Q: The target is a phage tail assembly protein from Methanobrevibacter sp.: MGTELEKVNAGKVTLMIHGKEREIKFGFSAWAKLEEEYNGLKNLEKLQKDVEERPFKVIPHLLFIGLLDKEGVTEENILDDYGLNDIEMITEVFNRAIYGSLPQEESSKTEVEAK

The starting antibody Fv, numbered sequentially along each chain, is: VH: QVQLVQSGAEVKKPGSSVKVSCKASGGTYIFSNIHWVRQAPGQGLEWIGRINEDTGITNYNQKFKGRATITADKSTSTAYMELSSLRSEDTAVYYCARASLFLGYVMGYWGQGTLVTVSS VL: QIQLTQSPSSLSASVGDRVTITCSASSSVYDLYWYQQKPGKAPKAWIYYTSHLASGVPSRFSGSGSGTDYTLTISSLQPEDFATYYCQQFYGKSATFGGGTKVEIK

Folding the sequences together gives this model.
């Protein structure tokens, strides 16, 4: 029972936000906003540059776009409980959410059991 | 445009230490990681460790823990890797590599490599 | 620490052949990266996050996989693809590289 149900959800991750564990997923509505800003992530170089040059503006913005439960959350306050030493963990969550929702070339999205 | 320039080749005796430098130029990045990777003659790549240039957080391959020390001087954009108690098996080309935080841990920019030869 | 096993360790193939390189992890990883290294040169990032080509990488390259089993595929091998390819992962604050796969062109 356990191992069959522990499949990796590459497009959906969680982060503690304002005392609650909240899900971040770039679903249809998030893709619509990204299409406006980054041409549906077809231009990943621009996204990479923006994050590297202005991480404190771009990362909260994109996390907020993907945040499923936005109750009490704004772009300005989404990461208020975190400090600079958390930036690597926060960026890993962001990267997993983004890259997990992109189509993969010449591959099936076959689920693989974790061991 | 981003360039990583390493210090020159070194010849060392067993039991001594070596300190290799890696100077970054040509870009402005926040929270990047500098990794150190070595390659013995005819062998594959072996990760030594990394440092986040802004936070000072380090992680090491357990094989090198206690012998490797990675530091950075943000004011000069230079990272350093010191390996102590050198043995002949430490003969290798030592690379520094920069990983953008956004790309996770992919090492996108590499230095030219520094040959360290350990011999009697 | 997660071990990465690449297969094969070396191969020879003709121009135009489809080439597949595998990388198997000792336990599940989230992301896998690929590097290309030519003799006497530093490695170059080639594929990141399993399937996303680095800038300038020809579209004949692709990556796939999840969990413990990952592949790099070259759909039509070209002479400039002669190199050694390495997989790499970073998990639990530790990175490891696979042993490498040397690709030779007949």

A: All structures and binding outcomes here are computer predictions, not measurements.

Q: What happens with heavy Ile57 to Thr plus heavy Phe102 to His?

A: Heavy Ile57 has no consistent partner, while heavy Phe102 rests against target Leu47, Val51 and Phe94. This variant is less likely to bind than the start, by the model, and cannot be placed reliably. Polar histidine probably suits that hydrophobic patch poorly, though the two replacements are not separated here.

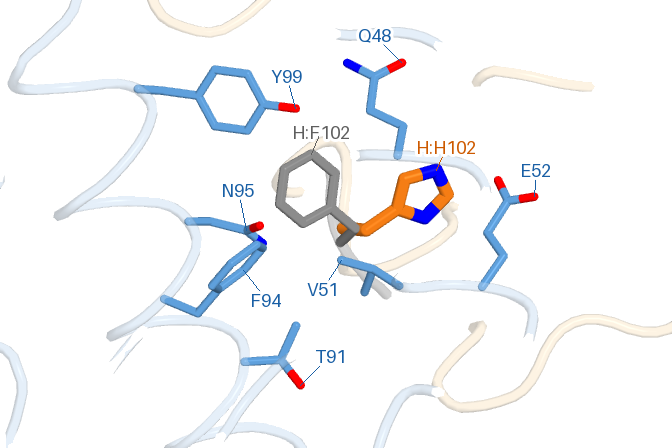
Heavy Phe102 to His, with the old side chain gray, the new one orange, and target residues, including Val51 and Phe94, blue. Throughout, dashed lines are the polar contacts of just the one model drawn; only those that persist from model to model count as bonds in the text.

Q: What about light His52 to Leu?

A: This CDR-L2 histidine touches target Leu102. Predicted affinity stays about the same, so the starting design is retained. In a shifted pose, leucine keeps that contact and adds target Leu41, suggesting that a nonpolar side chain is tolerated here.

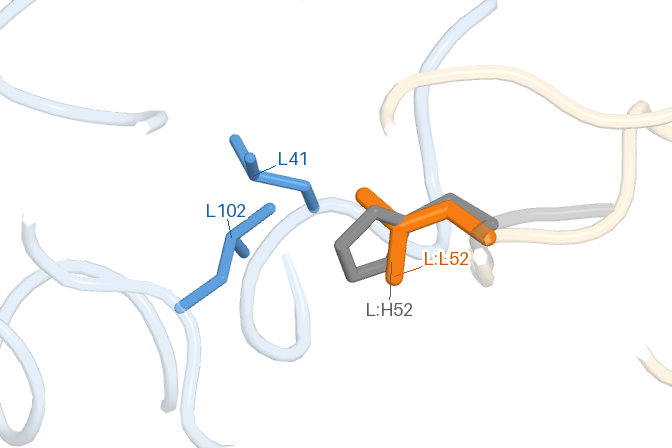
Light His52 to Leu near target Leu41 and Leu102, with the old binder overlaid on the new pose.

Q: And heavy Asn52 to Ser together with light Tyr30 to Ser?

A: Heavy Asn52 hydrogen-bonds to target Glu88. Light Tyr30 lies against target Ala10 and Arg96 and hydrogen-bonds to the Ala10 backbone. The pair is expected to reduce affinity relative to the start. No dependable pose emerges; either serine may be too short to maintain the old contacts.

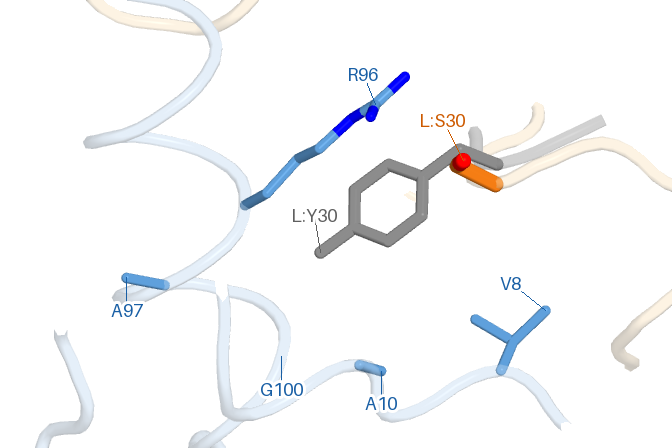
Light Tyr30 to Ser, overlaid on the earlier pose, near target Ala10 and Arg96.

Q: How does light Tyr30 to Ala fare alone?

A: This removes the same CDR-L1 ring and hydroxyl from beside target Ala10 and Arg96. By the model, binding is less likely than for the start, which remains the best design so far. The placement is again uncertain, but the tyrosine appears to help anchor the starting interface.

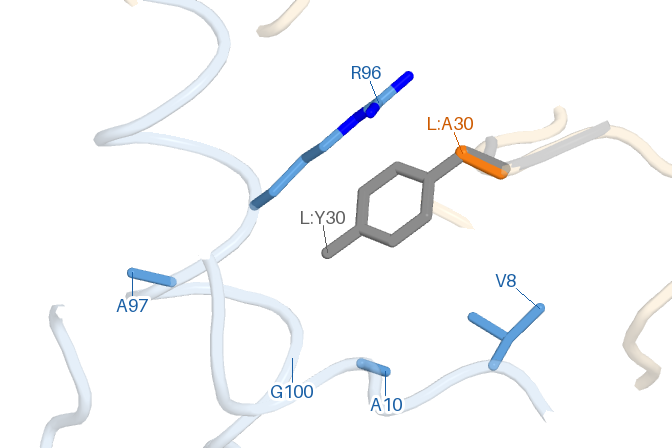
Light Tyr30 to Ala, overlaid on the earlier pose, near target Ala10 and Arg96.

Q: What does light Asp31 to Asn do?

A: The aspartate makes no lasting contact with the target. Expected affinity is essentially unchanged, and the replacement is not kept. Asparagine finds no partner either, which may explain why removing the charge matters little, although light His52 gains a contact with target Leu44.

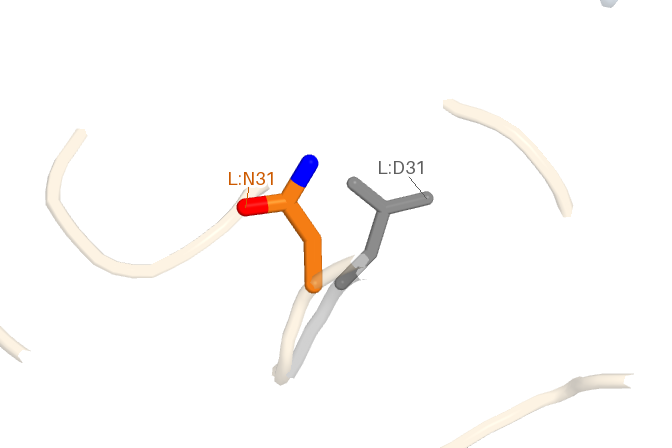
Light Asp31 to Asn, with the old binder overlaid on the new pose.

Q: What about heavy Gly104 to Trp with heavy Tyr105 to Lys?

A: Both sit in CDR-H3, where the glycine grazes target Asn95 and the tyrosine brushes target Glu88 and Glu92. The pair is expected to enhance affinity, making this the best design so far and the base for further replacements.

The binder repositions, with tryptophan lying against target Glu88 and hydrogen-bonding to its backbone, while lysine only skims target Glu92. Heavy Asn33 gains a hydrogen bond to target Glu88, heavy Asn52 packs against that glutamate, and heavy Ile57 meets target Asn85. Heavy Leu101 loses its backbone hydrogen bond to target Asn95. Fuller packing and a positive charge near an acidic surface could both help, but neither replacement can be credited alone.

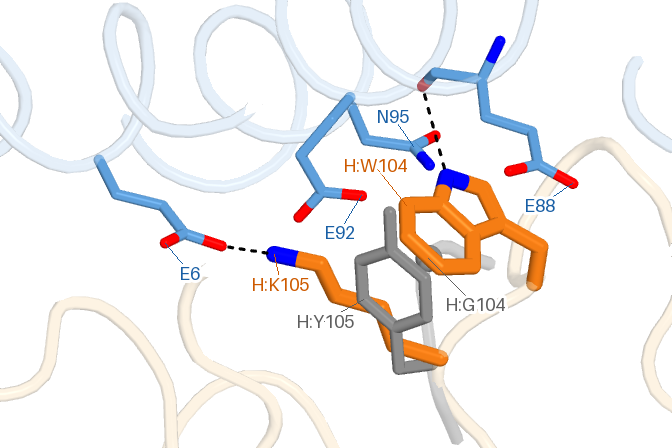
Heavy Gly104 to Trp and Tyr105 to Lys, with target Glu6, Glu88, Glu92 and Asn95.

Q: On that background, what comes of heavy Phe31 to Ser?

A: This CDR-H1 ring nestles against target Pro55, Phe56 and Ile87. The model makes the variant less likely to bind, so phenylalanine stays. Serine holds no steady contact, the pose moves, and heavy Asn52 and Ile57 lose their packing on the target. A small polar group probably cannot cover this hydrophobic patch.

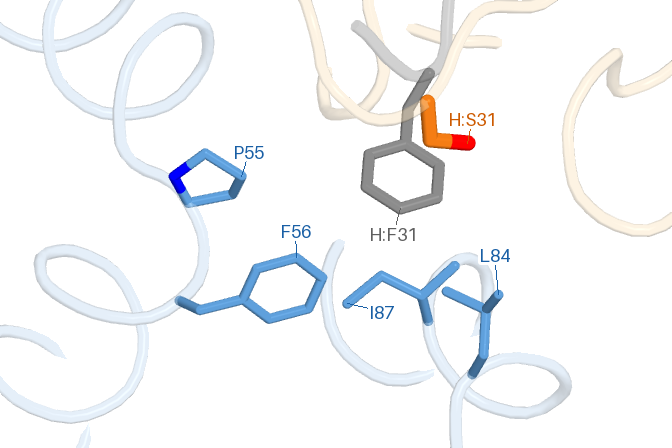
Heavy Phe31 to Ser, with target Pro55, Phe56, Leu84 and Ile87.

Q: And light His52 to Asp?

A: In the best design so far, the histidine touches target Tyr99 and Leu102 and hydrogen-bonds to target Gln104. Reduced affinity is expected, and the variant is dropped. Aspartate keeps only the Tyr99 contact in an altered pose, though light Tyr49 gains a hydrogen bond to target Asn95. Since leucine is tolerated in the starting design, the trouble may be a charge beside largely nonpolar side chains.

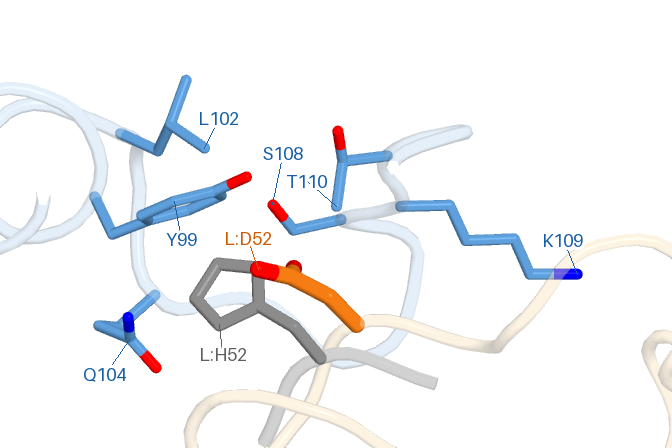
Light His52 to Asp, with target residues including Tyr99, Leu102 and Gln104.

Q: What does heavy Ile57 to Thr do by itself?

A: This CDR-H2 isoleucine now leans on target Asn85. The variant is about as likely to bind, by the model, so isoleucine is retained. Threonine loses the contact as the pose adjusts, while light Tyr49 picks up a hydrogen bond to target Asn95. This points toward heavy Phe102 to His as the costly part of the first variant, although the backgrounds differ.

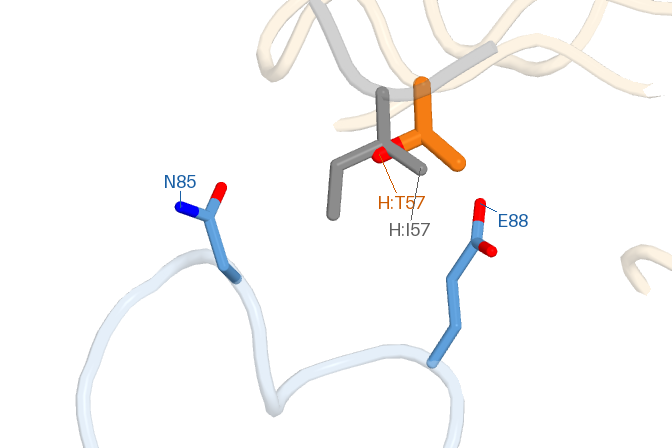
Heavy Ile57 to Thr, with target Asn85 and Glu88.

Q: How about heavy Arg50 to Tyr plus heavy Trp104 to Lys?

A: Both engage target Glu88, arginine through a salt bridge and tryptophan through packing and a hydrogen bond to its backbone. The combination is expected to reduce affinity and is set aside.

Tyrosine hydrogen-bonds to target Glu88, while lysine, in a changed pose, forms a salt bridge with target Glu45 and contacts target Gln48. Other contacts appear too, but heavy Asn33 and Asn52 both let go of target Glu88. The gains apparently do not make up for disrupting that network.

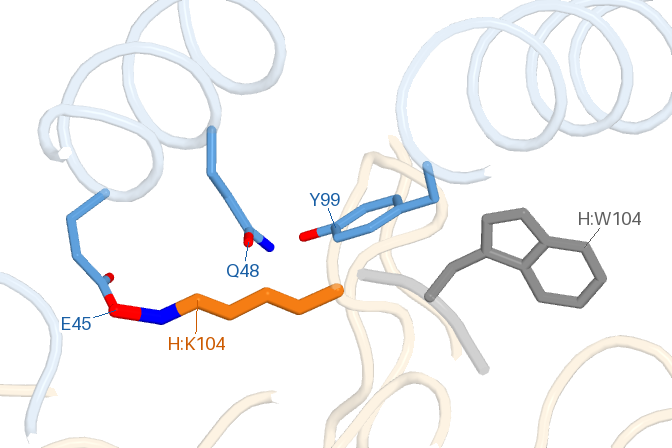
Heavy Trp104 to Lys near target Glu45, Gln48 and Tyr99, with the old binder overlaid on the new pose.

Q: And heavy Trp104 to Pro with light Tyr30 to Ser?

A: The tryptophan holds target Glu88, and the tyrosine now contacts target Glu6, Asn9 and Arg96. Binding becomes less likely, by the model, so neither replacement is kept. The binder shifts, leaving proline scarcely touching target Asn95 and serine against target Pro103. Heavy Phe31 and Phe102 also lose some packing. Removing either aromatic side chain could be responsible, as could proline's constraint on the loop.

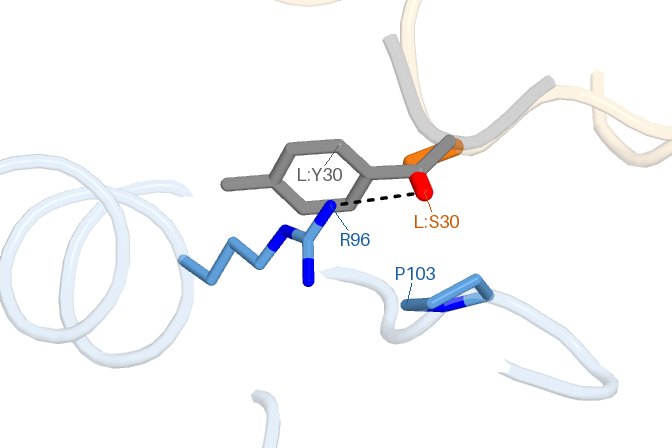
Light Tyr30 to Ser near target Arg96 and Pro103, with the old binder overlaid on the new pose.

Q: What happens with heavy Ile57 to His and heavy Leu103 to Asp?

A: The isoleucine touches target Asn85, while the leucine lightly brushes target Gln48, Asn95 and Tyr99. This pair is expected to reduce affinity and is not carried forward. Yet histidine keeps the Asn85 contact, aspartate hydrogen-bonds to Gln48 and Tyr99, and light Tyr49 bonds to Asn95. The contacts do not explain the result; stripping water from aspartate is one possible cost.

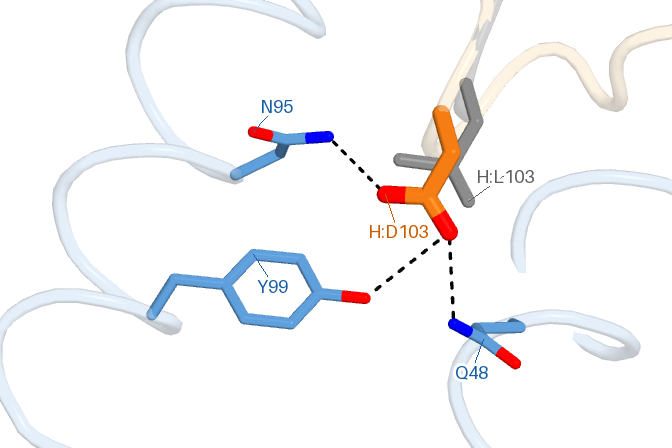
Heavy Leu103 to Asp, with target Gln48, Asn95 and Tyr99.

Q: What about heavy Ser100 to Met?

A: This CDR-H3 serine sits against target Glu52. By the model, the variant is far less likely to bind than the best design so far, so serine stays. Methionine only grazes target Gln48, and the pose changes. Despite some new packing elsewhere, heavy Ile57 loses target Asn85 and heavy Leu101 loses target Thr91. There is probably too little room for the longer side chain.

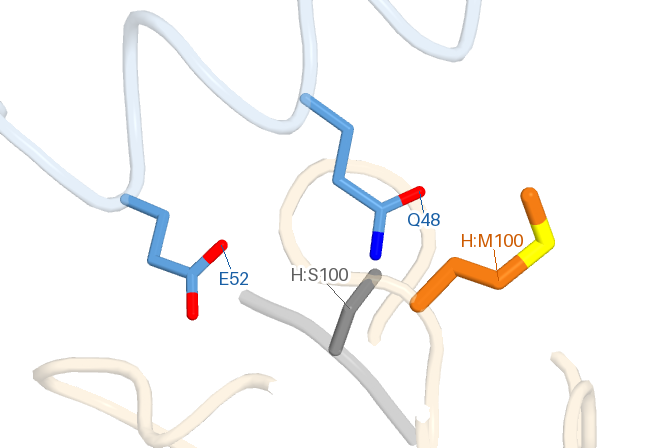
Heavy Ser100 to Met, with target Gln48 and Glu52.

Q: And heavy Phe102 to Leu?

A: The phenylalanine now contacts target Gln48, Val51, Phe94, Asn95 and Tyr99, and its backbone hydrogen-bonds to Asn95. Enhanced affinity is expected, and the replacement is kept. Leucine preserves that bond and fits against target Leu47, Gln48, Val51 and Phe94. As the pose adjusts, hydrogen bonds form from heavy Ser100 to target Gln48 and from light Tyr49 to target Asn95. A smaller side chain that, unlike histidine, remains hydrophobic may seat the loop better.

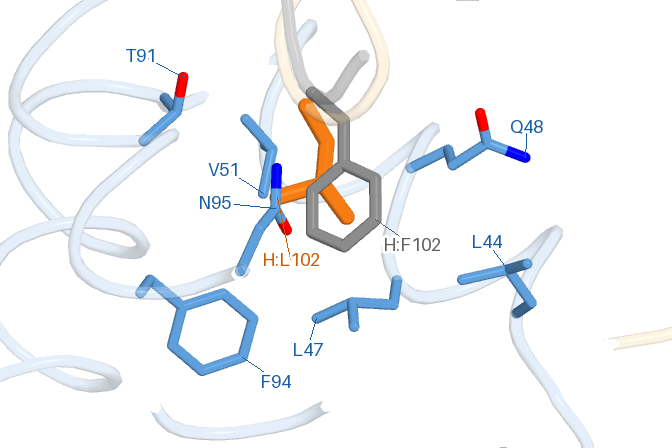
Heavy Phe102 to Leu, with target residues including Leu47, Gln48, Val51 and Phe94.

Q: Which design is best overall?

A: The one carrying heavy Phe102 to Leu, Gly104 to Trp and Tyr105 to Lys. It is far more likely to bind than the start, by the model, though confidence in its predicted interface is moderate. Its sequence is: VH: QVQLVQSGAEVKKPGSSVKVSCKASGGTYIFSNIHWVRQAPGQGLEWIGRINEDTGITNYNQKFKGRATITADKSTSTAYMELSSLRSEDTAVYYCARASLLLWKVMGYWGQGTLVTVSS VL: QIQLTQSPSSLSASVGDRVTITCSASSSVYDLYWYQQKPGKAPKAWIYYTSHLASGVPSRFSGSGSGTDYTLTISSLQPEDFATYYCQQFYGKSATFGGGTKVEIK

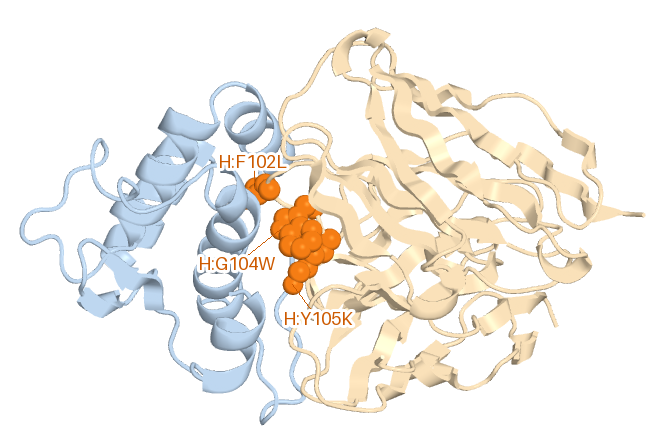
The final complex, with the target pale blue, the binder pale orange and side chains that differ from the start as orange spheres.

Q: So what does this target want from a binder?

A: The predictions favor hydrophobic cover for two patches: heavy Phe31 on target Pro55, Phe56 and Ile87, and heavy Leu101 and Leu102 around target Val51. They also favor surrounding target Glu88 with a salt bridge from heavy Arg50 and hydrogen bonds from heavy Asn33, Asn52 and Trp104. Positive side chains meet other acidic sites in the final model, heavy Arg98 pairing with target Glu52 and heavy Lys105 with target Glu6 and Glu92. Light Tyr30 and Tyr49 add aromatic packing on target Arg96 and Tyr99, respectively.

The predictions argue against a long side chain in place of heavy Ser100, small ones in place of heavy Phe31 or light Tyr30, a negative charge at light position 52, and trading the network around target Glu88 for polar contacts elsewhere.